The target is a bacterial L-fucose mutarotase: MLKMQLIHPTILGVLGGAGHHSKVLIADGNYPASSKIGPQAELLHLNLMPGLVTCNQVLQALISAVPLEAVNTMMYETTGPYALTEDPPVWDEYRQSMQDGGLEIGLEPIEKWAFYEAVATPDHVLTIQTADQQRFANILLTIGVRMD

The starting binder is an antibody Fv: VH: EVQLQESGPSLVKPSQTLSLTCSVTGDSVSTKFWSWIRKFPGNKLEYMGYILLDGHTGYHPSLKSRISITRDTSKNQYYLQLNSVTTEDTATYYCASQQRRVWGAGTTVTVSS VL: DIVLTQSPATLSVTPGDSVSLSCRASQSVESSLHWYQQKSHESPRLLIKYAVLRQSGIPSRFSGSGSGTDFTLSINSVETEDFGMYFCQQSDQPPFTFGGGTKLEIK

Co-folded model of the target and the binder:
């Protein structure tokens, strides 16, 4: 048994081959992962049943394993039937997990088009599909440089 | 608080290359999204293109054959290069933060012989 | 390209009047529509982002409404510092585009 929080063998294998600027998507239950995926990215399903696993659990595991230079969420709709009047509550959970993991970068929402464009590039190496039922819970990670 | 400042020539001859620099303070060029926008005489605004945090770019289709947006993270700057300019490229050029929607002061470039 | 049509082109008003500026998109941009003010010799200033969210530091007399193709910027009781150009901009999909502007001027 590995002694770190990330023990999933497929995720470890993909991350072992990843480098600076590689992108990892943690997809919530509503994300269209089969049609929004980079040409060289692997799609891994961790969606066992509704709510298991969550995007934040995956985030915590990945923070323990790789250096991150960006953590992005997708900007939510402000009008229409799916509109929110304030930030999704789950984003505060991400900020807490990032702080607990010692990250010096902040959570940054980006526009939907930029999110989809980033996951369409060859730098996108992995999508982890979760069953997280929280709206706008998607997280895009950019791998940084290990400085130790 | 992010601040952006454009610099470069105010006059460029037709067929030459226009090169502009955006100096950024208060934020990091390497972790955010940045853009170039221009305003023509007559108040028409055109979004020219952007550079993402990982260096990938997107350009307006009408400019794609002659535009380049690059960056230098060590200087916290990003750049516009527009090749083969004509008098129709006379405009005020702005750099802008895409995520914060904050613009620089602008620099006016005249293309004439 | 998504065309944004602003109307009216010019709006002449007296300080204290309330006004509405229109921006119509040629196809849906959902809520990815932003409003800027530009005064003479200044860079554009963001007023409203994502159709309805007022930017920090912008007076409450400015408000935005609409979604999809039809958007409105409202100014309740125009003040003398409000005169200038107003532009809408869409960020739903590249190439991003601006409206032609509405000039708000003193009557």
């Amino acid at each position: 048994m590995l002694k770190m929080q990330l023990i999933h063998p497929t995720i470890l294998g993909v991350l072992g081959g990843a480098g600076h600027h590689s992108k990892v998507l943690i997809a919530d239950g509503n994300y269209p992962a089969s049609s929004k995926i980079g040409p060289q990215a692997e799609l891994l399903h961790l969606n066992l049943m509704p709510g298991l696993v969550t995007c934040n659990q995956v985030l915590q595991a990945l923070i323990s394993a790789v250096p991150l230079e960006a953590v992005n969420t997708m900007m939510y709709e402000t009008t229409g039937p799916y509109a929110l009047t304030e930030d999704p509550p789950v984003w505060d959970e991400y900020r807490q997990s990032m702080q607990d993991g010692g990250l010096e970068i902040g959570l940054e929402p980006i526009e939907k088009w930029a999110f989809y464009e980033a996951v369409a590039t060859p730098d996108h190496v992995l999508t982890i599909q979760t069953a997280d039922q929280q709206r706008f819970a998607n997280i895009l990670l950019t791998i940084g440089v290990r400085m130790d | 608080e992010v601040q952006l400042q454009e610099s470069g020539p105010s006059l460029v001859k037709p067929s030459q290359t226009l090169s502009l620099t955006c100096s950024v303070t208060g934020d990091s060029v390497s972790t955010k999204f940045w853009s170039w926008i221009r305003k023509f005489p007559g108040n028409k605004l055109e979004y020219m293109g952007y550079i993402l945090l990982d260096g990938h770019t997107g350009y307006h289709p009408s400019l794609k054959s002659r535009i380049s947006i690059t960056r230098d993270t060590s200087k916290n700057q990003y750049y516009l290069q527009l090749n083969s300019v004509t008098t129709e490229d006379t405009a005020t050029y702005y750099c802008a933060s895409q995520q914060r929607r904050v613009w620089g002061a602008g620099t006016t470039v005249t293309v004439s012989s | 390209d998504i065309v944004l049509t602003q109307s009216p082109a010019t709006l002449s008003v007296t300080p204290g009047d309330s006004v509405s500026l229109s921006c119509r998109a040629s196809q849906s941009v959902e809520s990815s529509l932003h409003w800027y003010q530009q005064k003479s010799h200044e860079s554009p200033r963001l007023l409203i982002k994502y159709a309805v969210l007022r930017q920090s530091g912008i007076p409450s007399r400015f408000s935005g409404s609409g979604s999809g193709t039809d958007f409105t910027l409202s100014i309740n009781s125009v003040e003398t510092e409000d005169f200038g150009m107003y532009f809408c901009q869409q960020s739903d999909q590249p190439p991003f585009t601006f409206g032609g502007g509405t000039k708000l001027e003193i009557k």

Heavy-chain residues carry the prefix H:, light-chain residues L:, and target residues none. Numbering runs sequentially along each chain.

The site includes a target helix bearing K112, W113 and E117, with E111 just before it. Nearby strands present H21, K23, E69 and E108, while the light chain meets a loop carrying T78 and T79. Every structure and binding effect described here is computed, not measured.

Q: Does H:R101->H improve the fit with the target?

A: No, predicted binding worsens sharply. This CDR-H3 arginine forms a salt bridge with E111, and the histidine variant cannot be placed reliably on the target. Histidine is shorter and mostly neutral, which probably makes it a poor partner for the glutamate.

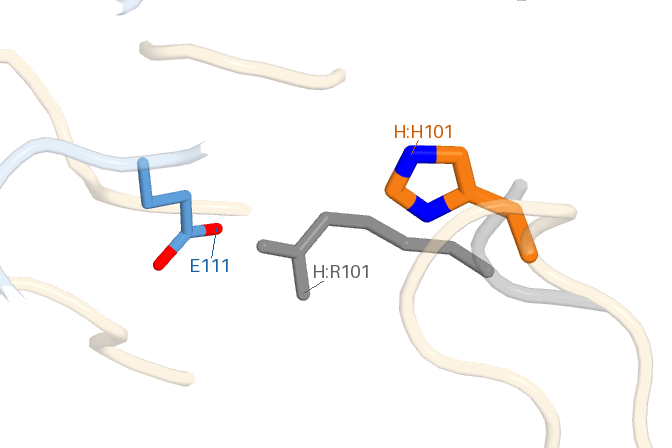
H:R101->H beside E111, with the old side chain gray, the new one orange and the target blue. Here and below, any dashes link polar atoms that lie close in one sampled model; only those that persist from model to model count as bonds in the text.

Q: Would H:Y50->N be preferred over the starting design?

A: No, the starting design is predicted to bind far better. In CDR-H2, the tyrosine lies against W113 and E117 and hydrogen-bonds to the latter. Asparagine yields no dependable binding orientation, perhaps because it lacks both the ring and the reach.

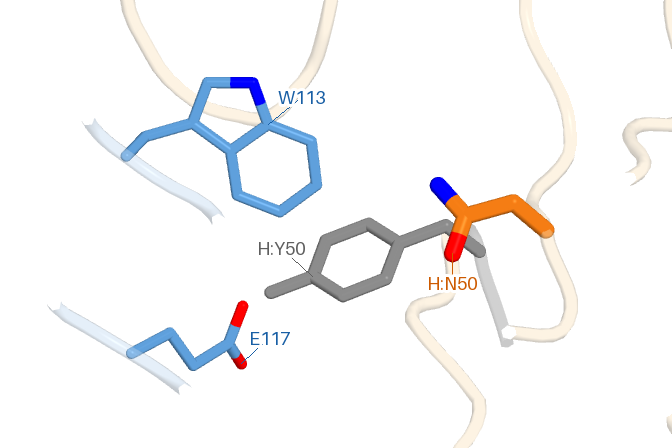
H:Y50->N with W113 and E117.

Q: Is binding stronger or weaker with L:S31->Y?

A: Much weaker, by prediction. This CDR-L1 serine hydrogen-bonds to the backbone and side chain of T78 and rests against T79. A bulky ring may not fit so close to the loop, though the variant's placement is too uncertain to tell.

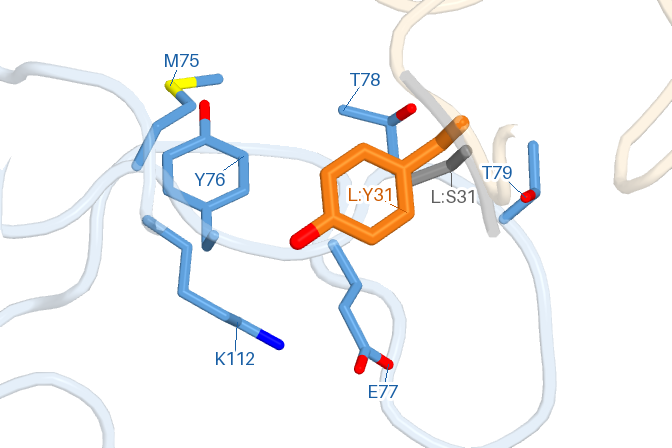
L:S31->Y with target residues M75 through T79 and K112.

Q: Does H:R101->D make a poorer binder than the starting design?

A: Yes, a far poorer predicted binder, with no trustworthy arrangement on the target. Aspartate replaces the positive partner of E111 with a negative charge. Taken with the histidine trial, this suggests that the salt bridge matters.

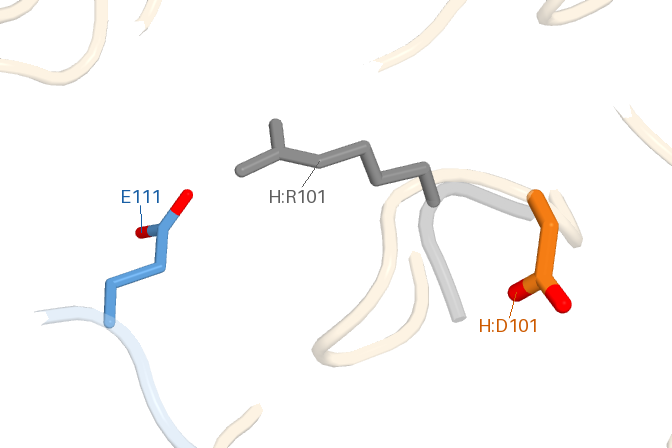
H:R101->D beside E111, overlaid on the earlier design's pose.

Q: I'm curious: does H:D54->G leave the target bound more firmly?

A: Yes, modelled binding is firmer, making this the best design so far. The CDR-H2 aspartate touches H21 and pairs with K23, but also sits near the negative D123. Glycine hardly reaches any of them. Meanwhile H:T31 meets E69, H:L52 meets W113 and H:L53 meets K23, although L:Y50 loses its hydrogen bond to E111. Less repulsion and a more flexible loop may outweigh the lost salt bridge.

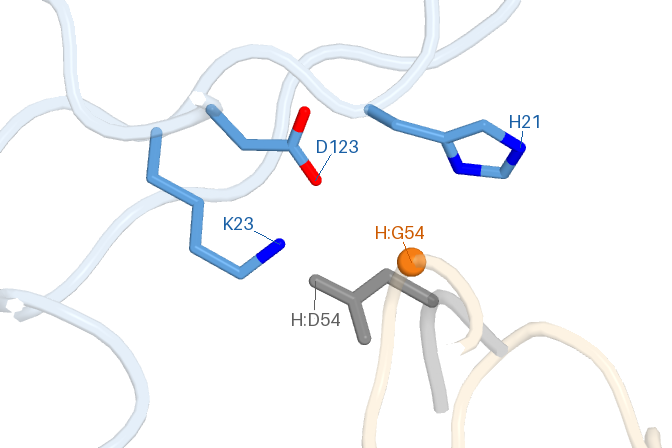
H:D54->G with H21, K23 and D123.

Q: Does H:L52->N improve complementarity at the interface?

A: No, computed binding worsens. This CDR-H2 leucine leans on W113 and E117, whereas asparagine only grazes E117. Elsewhere, H:F33 loses I110 and H:T31 gains A70. A smaller, polar side chain probably offers too little packing surface here.

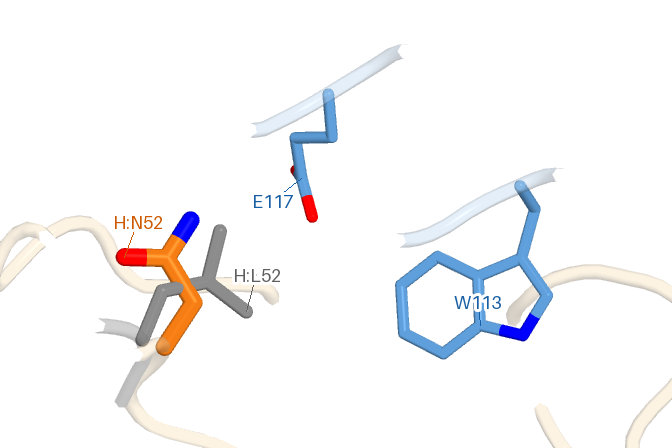
H:L52->N with W113 and E117.

Q: Would H:L53->D be preferred over the best design so far?

A: Yes, it is predicted to bind far better, and it joins H:D54->G in CDR-H2. Leucine merely rests against K23, while aspartate forms a salt bridge with it. H:H56 also gains contact with P122, as H:L52 leaves W113. The likely benefit is that K23 regains an acidic partner, now without the nearby repulsion from D123.

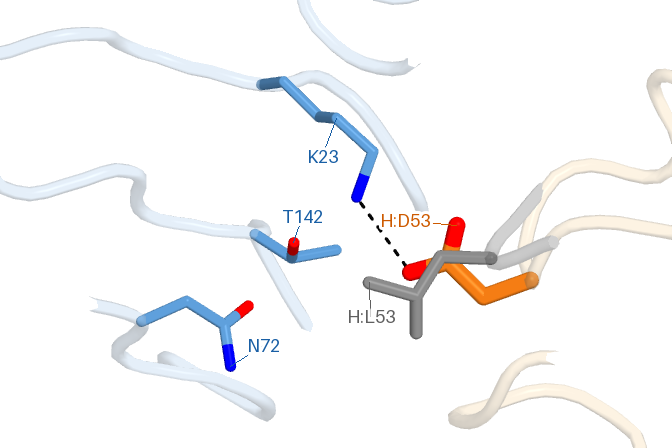
H:L53->D with K23, N72 and T142.

Q: Pick the word for binding with H:R101->S plus L:L53->A: stronger or weaker?

A: Weaker, by a large predicted margin. Serine gives up the E111 salt bridge, and alanine in CDR-L2 gives up leucine's contact with T78. H:R100 now pairs with E111, but H:Q98 loses both E111 and W113. The earlier trials make arginine's removal the main suspect, although alanine's share cannot be separated.

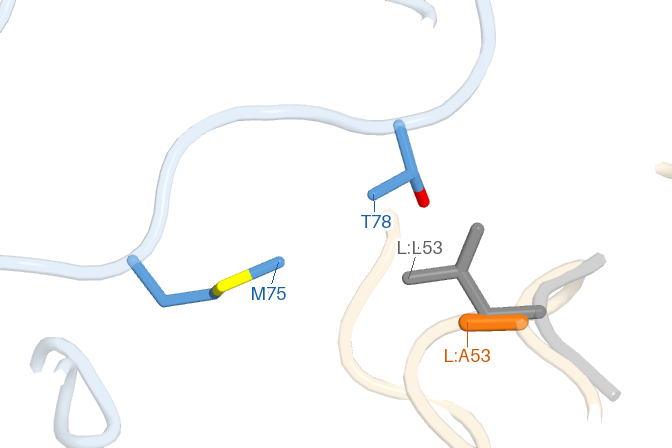
L:L53->A with M75 and T78.

Q: Do H:L52->Y and L:F96->Q together make a poorer binder than the best design so far?

A: No, they make a better predicted binder, and both are kept. Tyrosine trades leucine's E117 contact for K23 and A118, while glutamine in CDR-L3 touches W113 as phenylalanine does. H:F33 shifts from I110 onto W113 and E117, and H:D53 adds a hydrogen bond to H21. The heavy chain may sit more snugly, but neither substitution can take the credit alone.

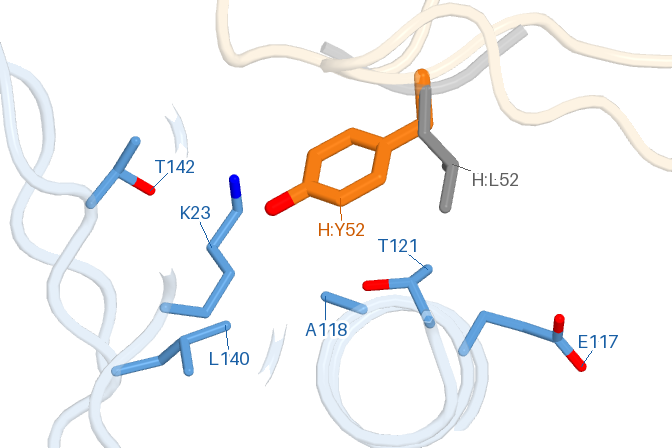
H:L52->Y with K23, E117, A118 and neighboring target residues.

Q: I wonder, does H:D53->F leave the target held more firmly?

A: No, the computed hold is much looser. Phenylalanine lies against K23 and A118 but cannot supply aspartate's salt bridge to K23 or hydrogen bond to H21. H:Y52 also loses K23, and H:F33 loses W113 and E117. Like leucine, it seems a poor match for this polar spot.

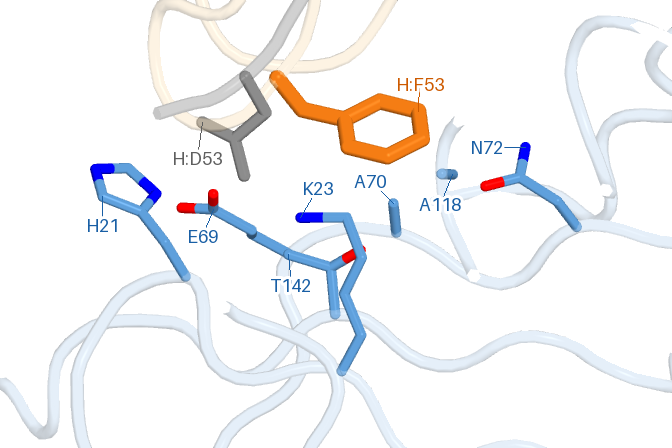
H:D53->F with H21, K23, A118 and nearby target residues.

Q: Does L:S31->K improve the match with the target?

A: No, predicted binding falls steeply. Lysine still touches T78, but serine's hydrogen bonds to it and contact with T79 disappear. Farther away, H:H56 and H:Q98 lose hydrogen bonds to D123 and E111, respectively. Together with the tyrosine trial, this points to a need for a small hydrogen-bonding side chain.

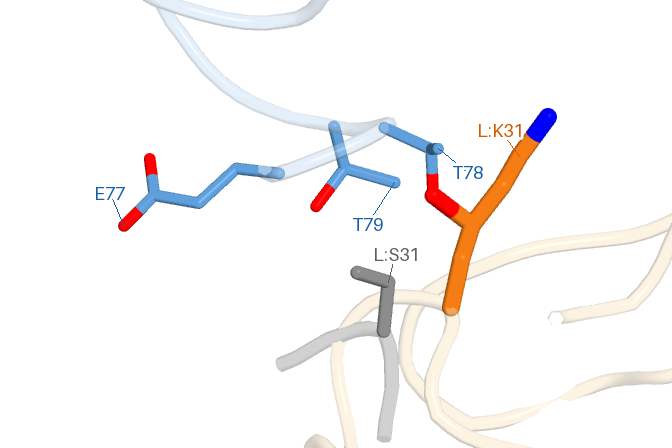
L:S31->K with E77, T78 and T79.

Q: Would H:S30->L plus L:Y50->M be preferred over the best design so far?

A: No, predicted binding is about equal, so neither is kept. In CDR-H1, leucine exchanges serine's hydrogen bond to E69 for packing against H21 and E69. In CDR-L2, methionine preserves the contacts with M75 and T78, including a backbone hydrogen bond that needs no ring. H:R100 loses its salt bridge to E108 while packing grows elsewhere, so gains and losses may cancel.

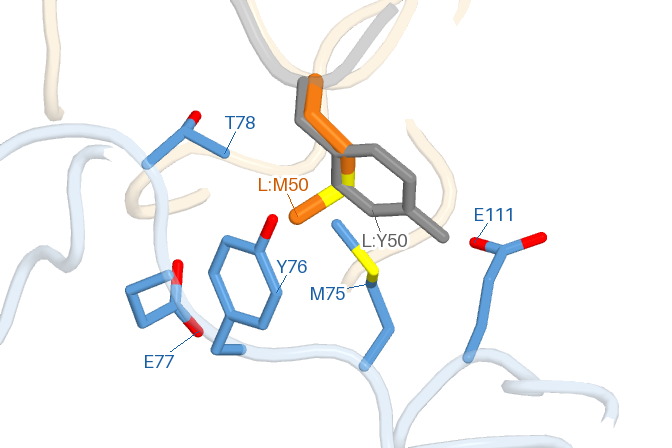
L:Y50->M with M75 through T78 and E111.

Q: Stronger or weaker: which describes binding with H:K32->G and L:Q96->F?

A: Weaker, as modelled. Glycine removes the CDR-H1 lysine's salt bridge to E108, while the restored phenylalanine keeps contact with W113. H:D53 also loses its hydrogen bond to H21. The missing charge pair is a plausible cause, but this trial does not isolate it.

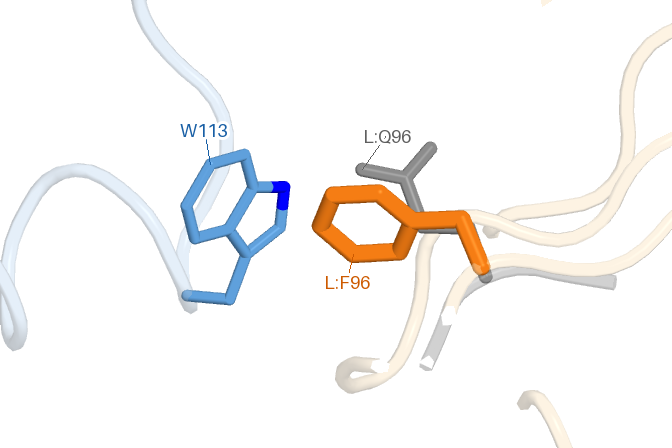
L:Q96->F beside W113.

Q: Is the H:Y52->E variant a poorer binder than the best design so far?

A: Yes, it is predicted to be poorer. Tyrosine's packing against K23 and A118 gives way to a negative charge near D123. The H:K32 salt bridge to E108 and the H:D53 hydrogen bond to H21 also go. As with asparagine, lost packing probably hurts, here compounded by repulsion.

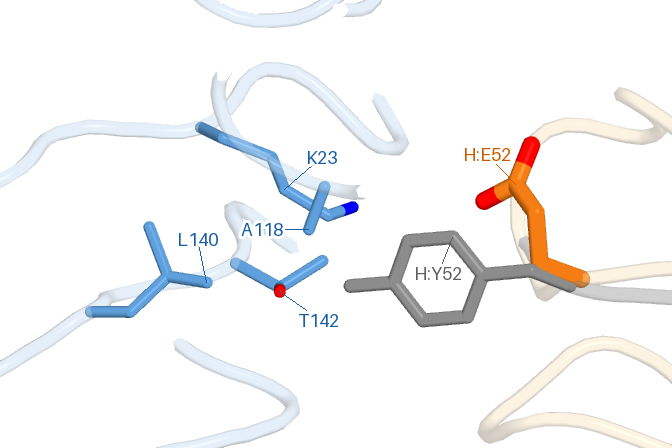
H:Y52->E with K23, A118, L140 and T142.

Q: I'm curious whether H:Q98->Y and L:Y50->W tighten the hold on the target. Do they?

A: No, the predicted hold loosens. Tyrosine in CDR-H3 keeps glutamine's contacts, adding a hydrogen bond to W113 and packing against E111. Tryptophan retains M75 and T78 and also reaches E111. However, L:E30 loses its salt bridge to K112, and L:S67 its hydrogen bond to T79. The larger rings may nudge the light chain out of position.

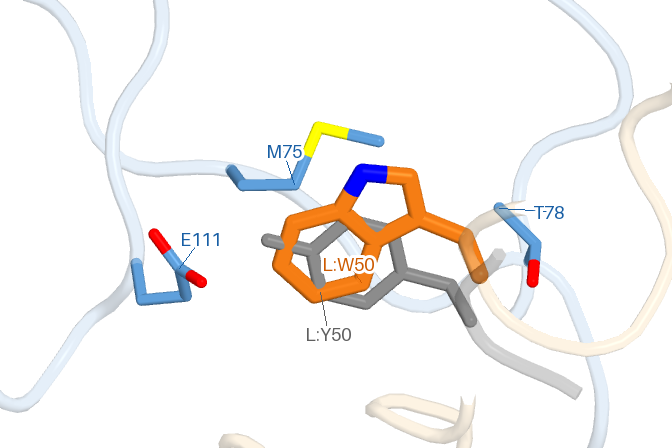
L:Y50->W with M75, T78 and E111.

Q: Does H:T31->M improve complementarity with the target?

A: No, computed binding is essentially unchanged, and threonine stays. This CDR-H1 residue touches E69, and methionine extends to H21 and T142 as well. The contacts do not explain why the extra reach brings no benefit.

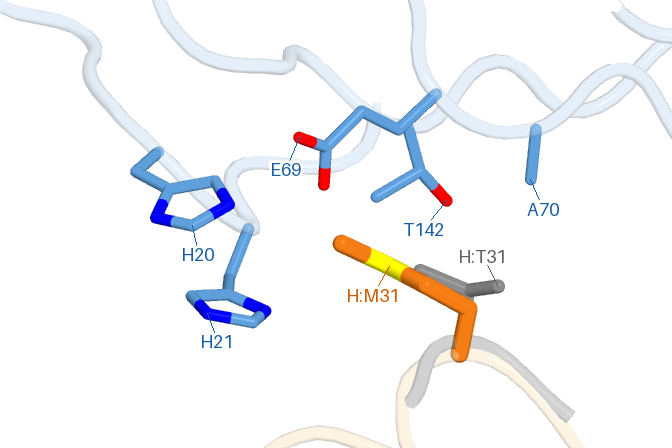
H:T31->M with H20, H21, E69, A70 and T142.

The best design overall, predicted to bind far better than the start, carries H:L52->Y, H:L53->D, H:D54->G and L:F96->Q: VH: EVQLQESGPSLVKPSQTLSLTCSVTGDSVSTKFWSWIRKFPGNKLEYMGYIYDGGHTGYHPSLKSRISITRDTSKNQYYLQLNSVTTEDTATYYCASQQRRVWGAGTTVTVSS VL: DIVLTQSPATLSVTPGDSVSLSCRASQSVESSLHWYQQKSHESPRLLIKYAVLRQSGIPSRFSGSGSGTDFTLSINSVETEDFGMYFCQQSDQPPQTFGGGTKLEIK

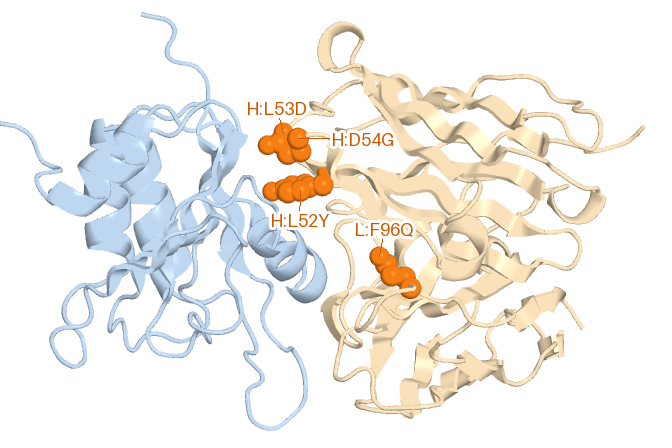
The final complex, with the target pale blue, the binder pale orange and the changed side chains as orange spheres.

The predictions favor carefully placed charges against this target. H:R101 pairs with E111, and H:D53 serves K23 and H21 far better than the hydrophobic alternatives tried. Keeping H:K32 opposite E108 also looks useful, though the evidence comes from a paired substitution.

They also favor substantial packing surfaces along the helix, with H:Y50 against W113 and hydrogen-bonded to E117, and a bulky, uncharged residue at heavy-chain position 52. Tyrosine's advantage over leucine there is seen only alongside L:Q96. At the T78 loop, the preference is for the small hydroxyl-bearing side chain of L:S31.

For predicted binding, avoid acidic side chains near D123, long or bulky replacements for L:S31, and the loss of H:R101. Extra contact alone is no guarantee: larger side chains can touch more of this target while leaving modelled binding the same or weaker.